# Fitting a nanobody to an acidic helical surface

The surface covered by this nanobody is largely helical, with a hydrophobic patch of leucine, valine and alanine bordered by glutamates and aspartates. It belongs to a DUF4259 domain-containing protein from Hymenobacter. All structures and outcomes here were computed, and none was tested by experiment.

Target sequence: MAAWGPYNFDNDDATNFAGDFMNTGSEVMLLEALVAAAEEEAHVEAETALPALAAAEIVAAWRGHPGTDFLPGLLPMVQRLDISDDEELVELAQQAVEAILKDSEPRDMWTENKQLDTWEAAQKDLLARLDAEPNP

Starting nanobody: QVQLQESGGGLVQAGGSLRLSCAASGSISSILIMGWYRQAPGKQRELVAAILGEGYIVYANSVKGRFTISRDNAANTVYLQMNSLKPEDTAVYYCNVLVRGGYHTLPSYWGQGTQVTVSS

Co-folded model of the target and the binder:
Amino acid sequence: MAAWGPYNFDNDDATNFAGDFMNTGSEVMLLEALVAAAEEEAHVEAETALPALAAAEIVAAWRGHPGTDFLPGLLPMVQRLDISDDEELVELAQQAVEAILKDSEPRDMWTENKQLDTWEAAQKDLLARLDAEPNP
Amino acid sequence: QVQLQESGGGLVQAGGSLRLSCAASGSISSILIMGWYRQAPGKQRELVAAILGEGYIVYANSVKGRFTISRDNAANTVYLQMNSLKPEDTAVYYCNVLVRGGYHTLPSYWGQGTQVTVSS
């Protein structure tokens, strides 16, 4: 896992996911990343968790609540998304983030780096932005 | 390993209908997403439709209202009902599945494709 900070775009997996998403604009790409984490009943590995957190940040941004560290180049693609079921997508994103908060490789890594509080706060902020009313 | 068998392609006149099916077999613990993609000559492969679980369905804008995706989870099979077919629907149609693999893997598998040709 190549990461330089605890925020959700501070790693290669997330930035690679974002780059691929900029090229495709694919709703299914978001679903695949989110379901991989949300349907994991056990420990969520970094290669699953990190793209899922990036996808969840994209969903939050799509609802009008991008994080302060959101990639500004990604916003135009996000604004053009045509989402098939917005309530179900948000629920899936929340499930993914909650699974990662519970038991994941990123959680272990930031625990070992003595930055768990910062990392957890970032994910709880993401959950709050996902739960917020859409801001068209 | 998972094997995918597509069927139902063929030649049809514009305005006609076809039903594609794709059965997954092999060592499958669970199938998360099933979908249909298509590729016309000289073009990139594009999404046609995908279905997550029992009801989250995505369609490409070009097929909304004409195509219907469904899945039979007991049979590990996905269907694509294609109505009001147009010459621009002509392509090789590929089945794709995302499965829960062993040890933290989520492999996807592709079928070999079935040709759909819509004549004007």

Residues are numbered sequentially along each chain, rather than by an antibody scheme. Each design mutated the parent, the best nanobody up to that point.

## Design 1

Mutating isoleucine 33 to tyrosine and leucine 106 to tryptophan was likely, relative to the parent, very detrimental to binding. Ile33 in CDR1 had rested against target Leu31 and Glu32, and Leu106 in CDR3 against target Ala36. No reliable pose emerged, perhaps because aromatic rings crowded these sites.

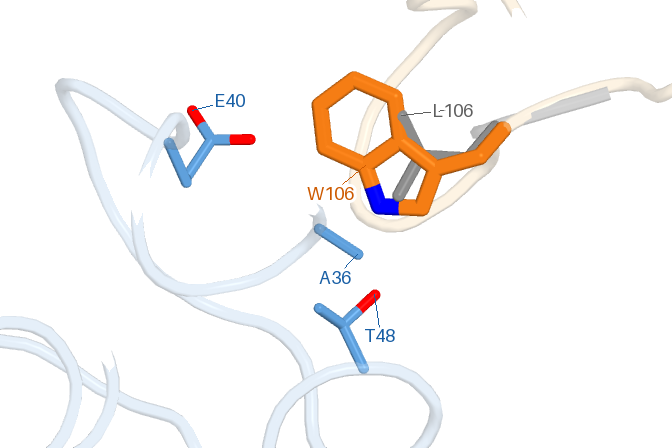
Leucine 106 to tryptophan, overlaid on the parent's pose near target Ala36, Glu40 and Thr48, with the old side chain gray, the new orange and the target blue. Each close-up shows one of several predicted models, with close polar atoms joined by dashes; the text counts only contacts that most of the models share.

## Design 2

For isoleucine 33 to valine with histidine 104 to arginine, much weaker binding was computed. Valine shortened a packing side chain, while arginine replaced a CDR3 ring lying against target Glu45. The complex could not be modelled confidently, so neither mutation could be singled out.

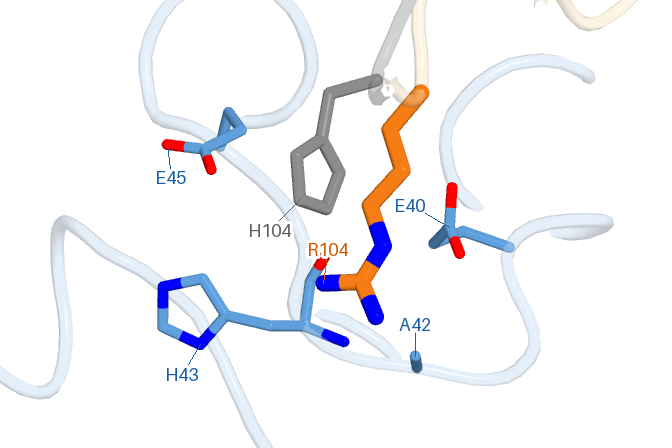
Histidine 104 to arginine, overlaid on the parent's pose near target Glu40, His43 and Glu45.

## Design 3

Consider alanine 50 to serine: predicted binding was essentially unchanged. Both CDR2 side chains only grazed target Val28, so the hydroxyl apparently had little to offer. The parent was kept.

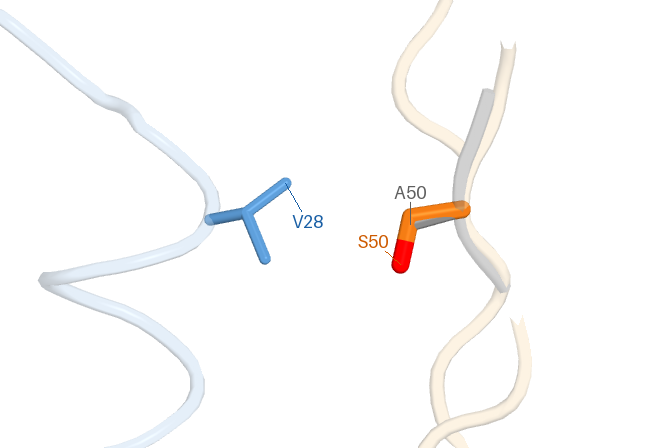
Alanine 50 to serine, beside target Val28.

## Design 4

Tyrosine 103 to tryptophan was likely neutral for binding. Neither ring made a lasting contact from this CDR3 position, and the mutation was not retained.

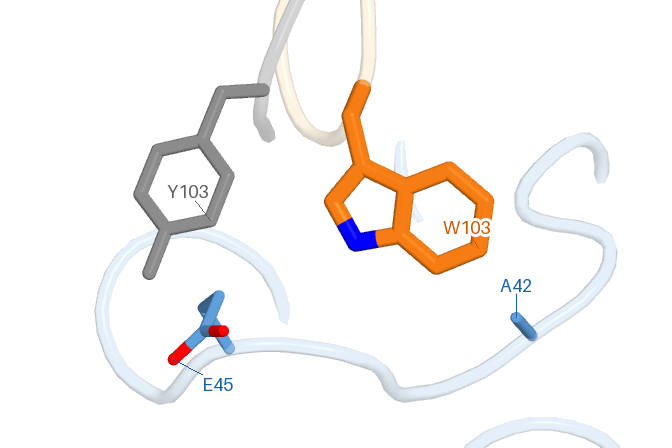
Tyrosine 103 to tryptophan, with target Ala42 and Glu45.

## Design 5

Tighter binding was computed for histidine 104 to aspartate. Aspartate kept the packing against target Glu45 and added a hydrogen bond to Thr48, while nanobody Arg100 gained one to the backbone of target Ala36. These bonds may have outweighed the repulsion expected from nearby target Glu40. This design became the parent.

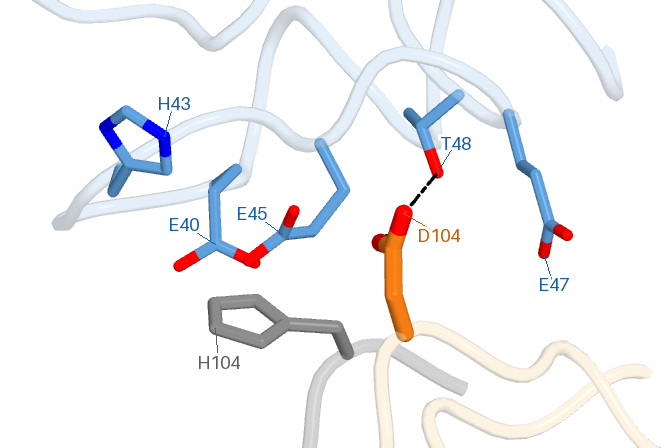
Histidine 104 to aspartate, among target Glu40, Glu45 and Thr48.

## Design 6

Next came glutamate 54 to arginine, isoleucine 57 to threonine and glycine 102 to arginine, which together helped predicted binding. In CDR2, Glu54 had sat near the like charge of target Glu39. Arg54 instead formed a salt bridge with target Glu88, packed against Leu92 and hydrogen-bonded to Gln95.

Thr57 preserved a backbone hydrogen bond to target Ser84, and CDR3 position 102 still had no steady partner. The charge reversal was a plausible explanation, though it was not tested alone. All three mutations were carried forward.

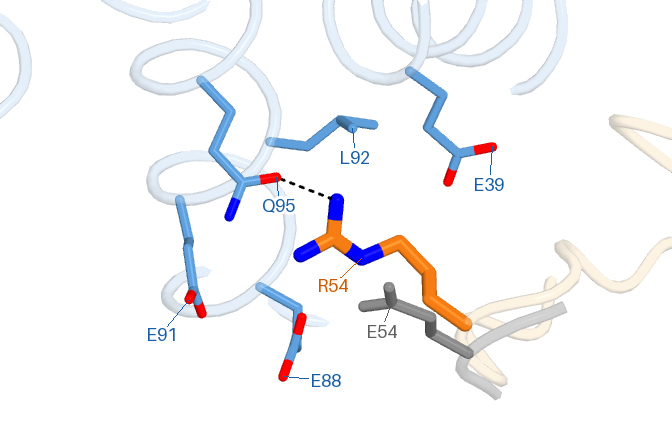
Glutamate 54 to arginine, with target Glu39, Glu88, Leu92 and Gln95.

## Design 7

Leucine 98 to isoleucine with aspartate 104 to serine was likely beneficial for binding. In CDR3, Ile98 kept the contact with target Glu32. Ser104 gave up aspartate's hydrogen bonds and only brushed the target, but removed the charge near target Glu40.

Nanobody Arg100 and Leu106 gained packing on target Ala36 and Glu32, respectively. Ile33 lost target Val35, Thr57 lost its backbone bond, and Arg54 exchanged its bridge to target Glu88 for one to Glu39. Relieved repulsion may have helped, but these mixed changes left the cause uncertain. This design became the parent.

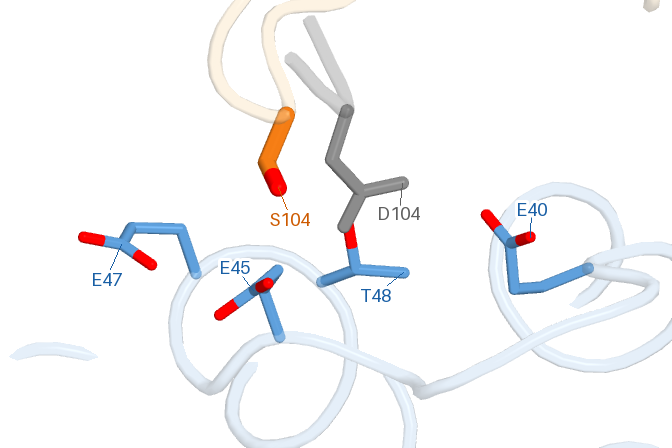
Aspartate 104 to serine, near target Glu40, Glu45, Glu47 and Thr48.

## Design 8

For arginine 54 to tyrosine, the computation gave much weaker binding. The salt bridge to target Glu39 and hydrogen bond to Gln95 disappeared, and the ring scarcely reached Leu92. Nanobody Tyr56 also lost its hold on target Ser84 and the Asp85 backbone. A neutral ring appeared to be a poor substitute for a long, charged side chain.

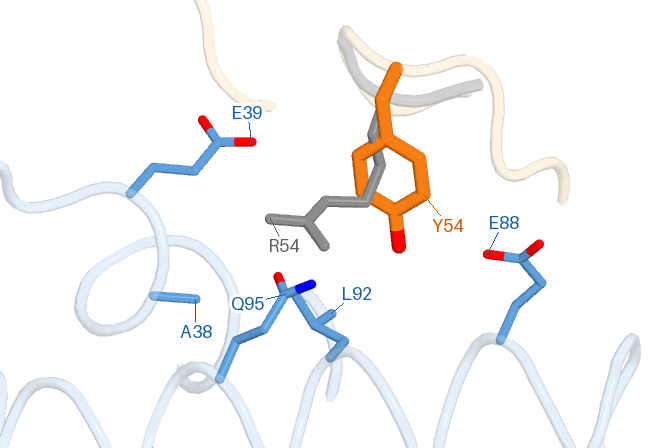
Arginine 54 to tyrosine, with target Glu39, Leu92 and Gln95.

## Design 9

Take isoleucine 33 to tyrosine with leucine 52 to tyrosine: the pair badly hurt predicted binding. Both original residues had packed against target Leu31, with Leu52 of CDR2 also covering Val35. No dependable pose was found, possibly because the patch could not accommodate both rings.

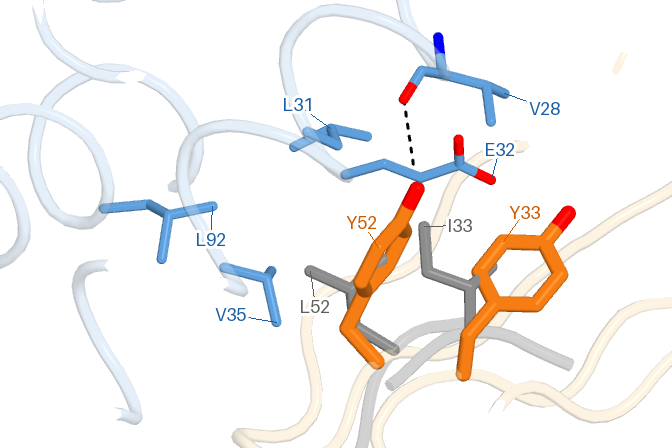
Leucine 52 to tyrosine and isoleucine 33 to tyrosine, near target Leu31, Glu32 and Val35.

## Design 10

Leucine 52 to tyrosine with arginine 54 to isoleucine was likely very detrimental to binding. Tyr52 kept leucine's contacts, reached target Leu92 and hydrogen-bonded to the Glu88 backbone. However, Ile54 made no steady contact, the pose shifted, and nanobody Tyr56 lost target Glu27. Local gains apparently could not offset these losses.

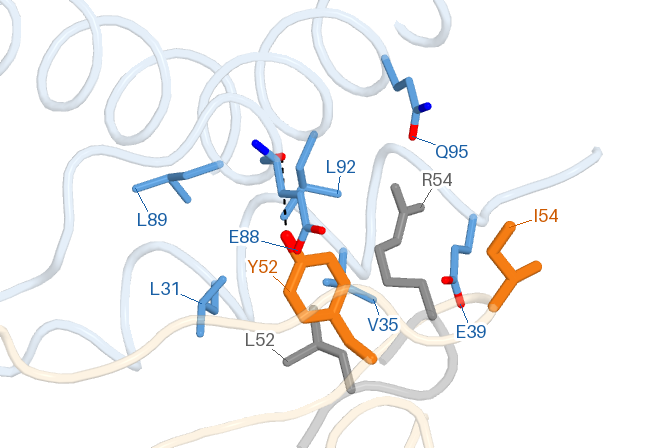
Leucine 52 to tyrosine and arginine 54 to isoleucine, with target Leu31, Val35, Glu88 and Leu92.

## Design 11

Much weaker binding was computed for arginine 54 to lysine with isoleucine 98 to leucine. Leu98 still packed against target Glu32, but Lys54 merely skimmed Glu39 and Glu41, and nanobody Tyr56 and Arg100 lost some packing. Positive charge alone seemed insufficient to replace arginine's reach and branched hydrogen-bonding group, although the reversion at 98 may have contributed.

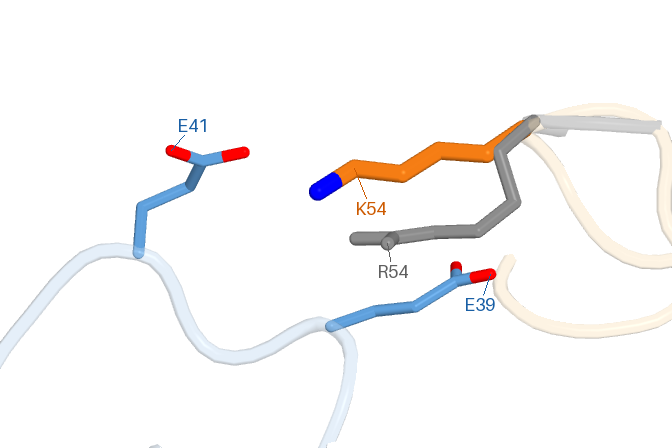
Arginine 54 to lysine near target Glu39 and Glu41, with the parent overlaid on the new pose.

## Design 12

Now consider isoleucine 33 to leucine, threonine 57 to histidine and isoleucine 98 to valine, which hurt predicted binding. Leu33 kept target Glu32 but lost Leu31. His57, like threonine, hardly met target Ser84, and Val98 retained Glu32. Nanobody Tyr56 and Leu106 also lost packing, suggesting that even conservative substitutions could loosen the fit.

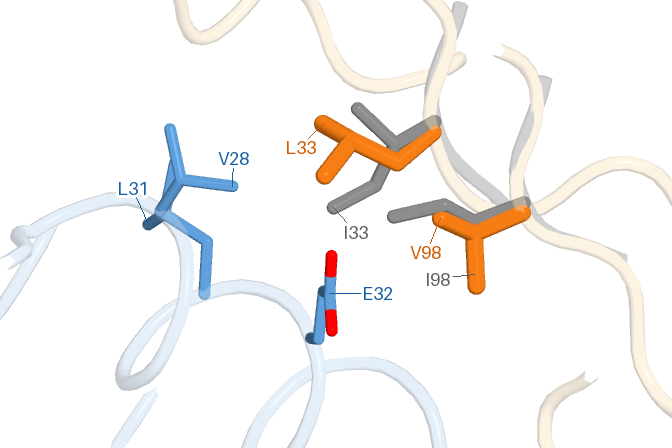
Isoleucine 33 to leucine and isoleucine 98 to valine, beside target Val28, Leu31 and Glu32.

## Design 13

Isoleucine 33 to arginine, tyrosine 56 to glycine and serine 104 to histidine were together likely very detrimental to binding. Tyr56 in CDR2 had packed between target Leu31, Glu88 and Leu89, hydrogen-bonding to Glu27 and the Asp85 backbone. Removing that ring, or placing a charge against Leu31, could explain why no credible pose emerged.

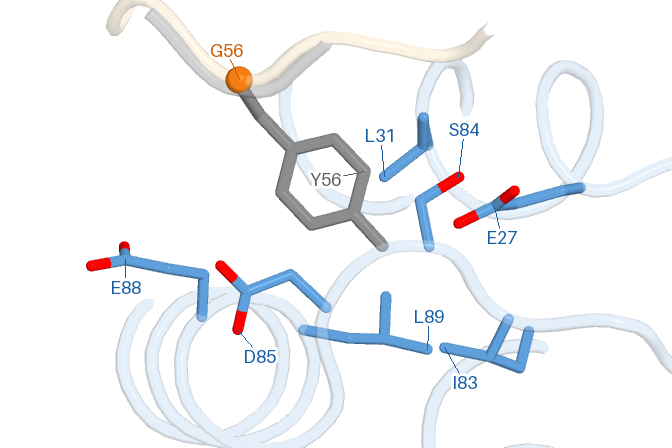
Tyrosine 56 to glycine, overlaid on the parent's pose among target Glu27, Leu31, Asp85 and Leu89.

## Design 14

The computed result for leucine 32 to arginine with tyrosine 59 to glycine was much weaker binding. Leu32 in CDR1 had covered target Val35 and Ala36, whereas Tyr59 in CDR2 had only brushed Ser84. The pose became uncertain. Arginine may have suited that nonpolar spot poorly, or glycine may have destabilized the nanobody.

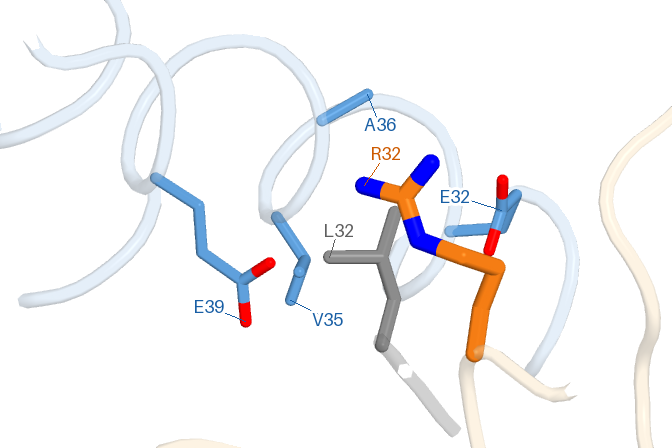
Leucine 32 to arginine, near target Val35, Ala36 and Glu39.

## Design 15

Turn to tyrosine 56 to tryptophan, which greatly hurt predicted binding. This mutation alone left no trustworthy pose. Tryptophan is bulkier and lacks the hydroxyl, so it probably could not reproduce tyrosine's packing and hydrogen bonding between target Glu27 and Asp85.

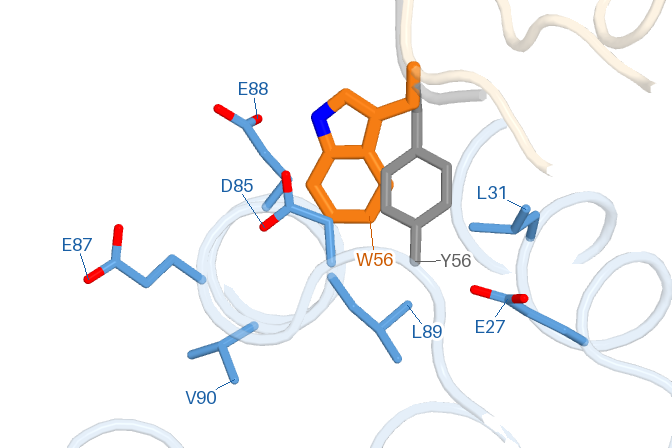
Tyrosine 56 to tryptophan, overlaid on the parent's pose among target Glu27, Asp85, Glu88 and Leu89.

## Design 16

Leucine 52 to glycine, valine 58 to isoleucine and serine 104 to arginine were together likely very detrimental to binding. Gly52 abandoned target Leu31 and Val35, and the pose shifted, moving CDR2 position 58 from target Glu27 to Leu31 and Leu89. Arg104 gained a salt bridge to target Glu45, but nanobody Arg54 lost its bridge and Tyr56 lost target Glu27. The new ion pair apparently could not compensate.

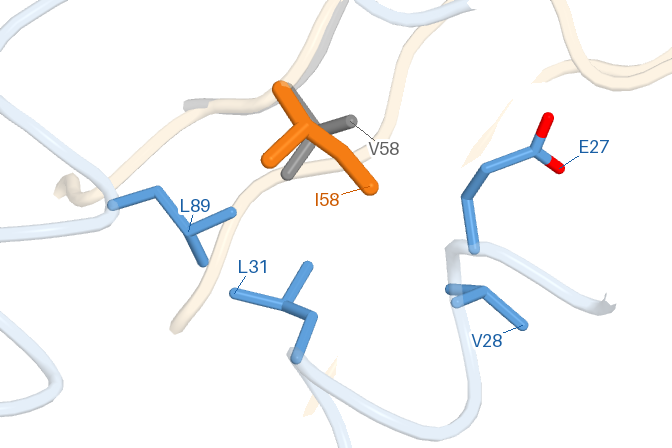
Valine 58 to isoleucine near target Glu27, Leu31 and Leu89, with the parent overlaid on the new pose.

## Design 17

For leucine 32 to phenylalanine, isoleucine 33 to leucine and arginine 54 to lysine, much weaker binding was computed. The nanobody adopted a different pose. Phe32 left target Val35 and Ala36 for Glu88, Glu91 and Leu92, Leu33 kept only Leu31, and Lys54 paired with Glu87. With the whole interface rearranged, no single mutation could be blamed.

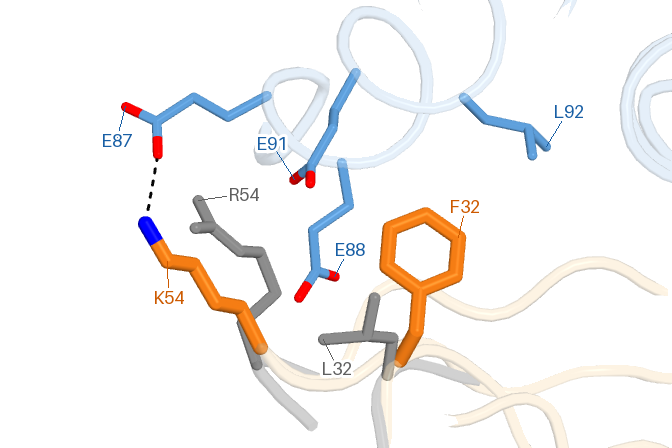
Arginine 54 to lysine and leucine 32 to phenylalanine near target Glu87, Glu88, Glu91 and Leu92, with the parent overlaid on the new pose.

## What the target wants

Design 7 was the best overall, with a confidently modelled interface and far better predicted binding than the start. It differed by Arg54, Thr57, Ile98, Arg102 and Ser104.

Final nanobody: QVQLQESGGGLVQAGGSLRLSCAASGSISSILIMGWYRQAPGKQRELVAAILGRGYTVYANSVKGRFTISRDNAANTVYLQMNSLKPEDTAVYYCNVIVRGRYSTLPSYWGQGTQVTVSS

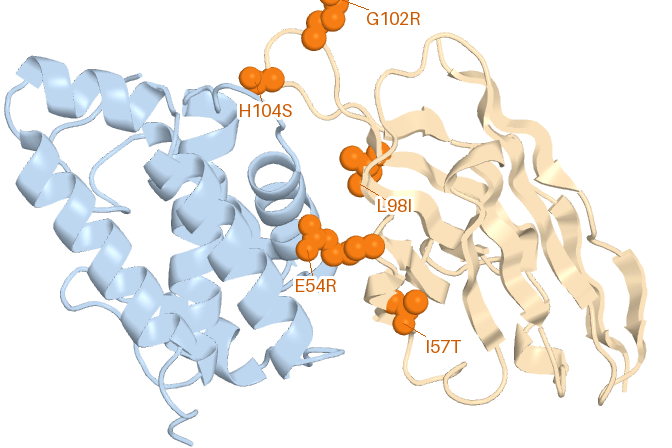
The final complex, with the target pale blue, the nanobody pale orange and the mutated side chains as orange spheres.

The predictions favored aliphatic side chains over the target helix from Glu27 to Ala36. Nanobody Leu32, Ile33 and Leu52 covered the central patch, supported by Leu47, Val58, Ile98 and Leu106. They also favored tyrosine at 56, combining packing with hydrogen bonds, and arginine at 54, which paired with target Glu39 while reaching Leu92 and Gln95. Arg100, never varied, paired with target Glu40. Position 104 did best with a small polar residue, while 50 and 103 tolerated the substitutions tried.

The predictions argued against replacing Tyr56 or Arg54, even with similar residues, and against resizing or charging the aliphatic core, although those core mutations were only tested in combination. Despite the target's acidity, positive charge was no general remedy, and new contacts did not rescue designs that disturbed the central fit.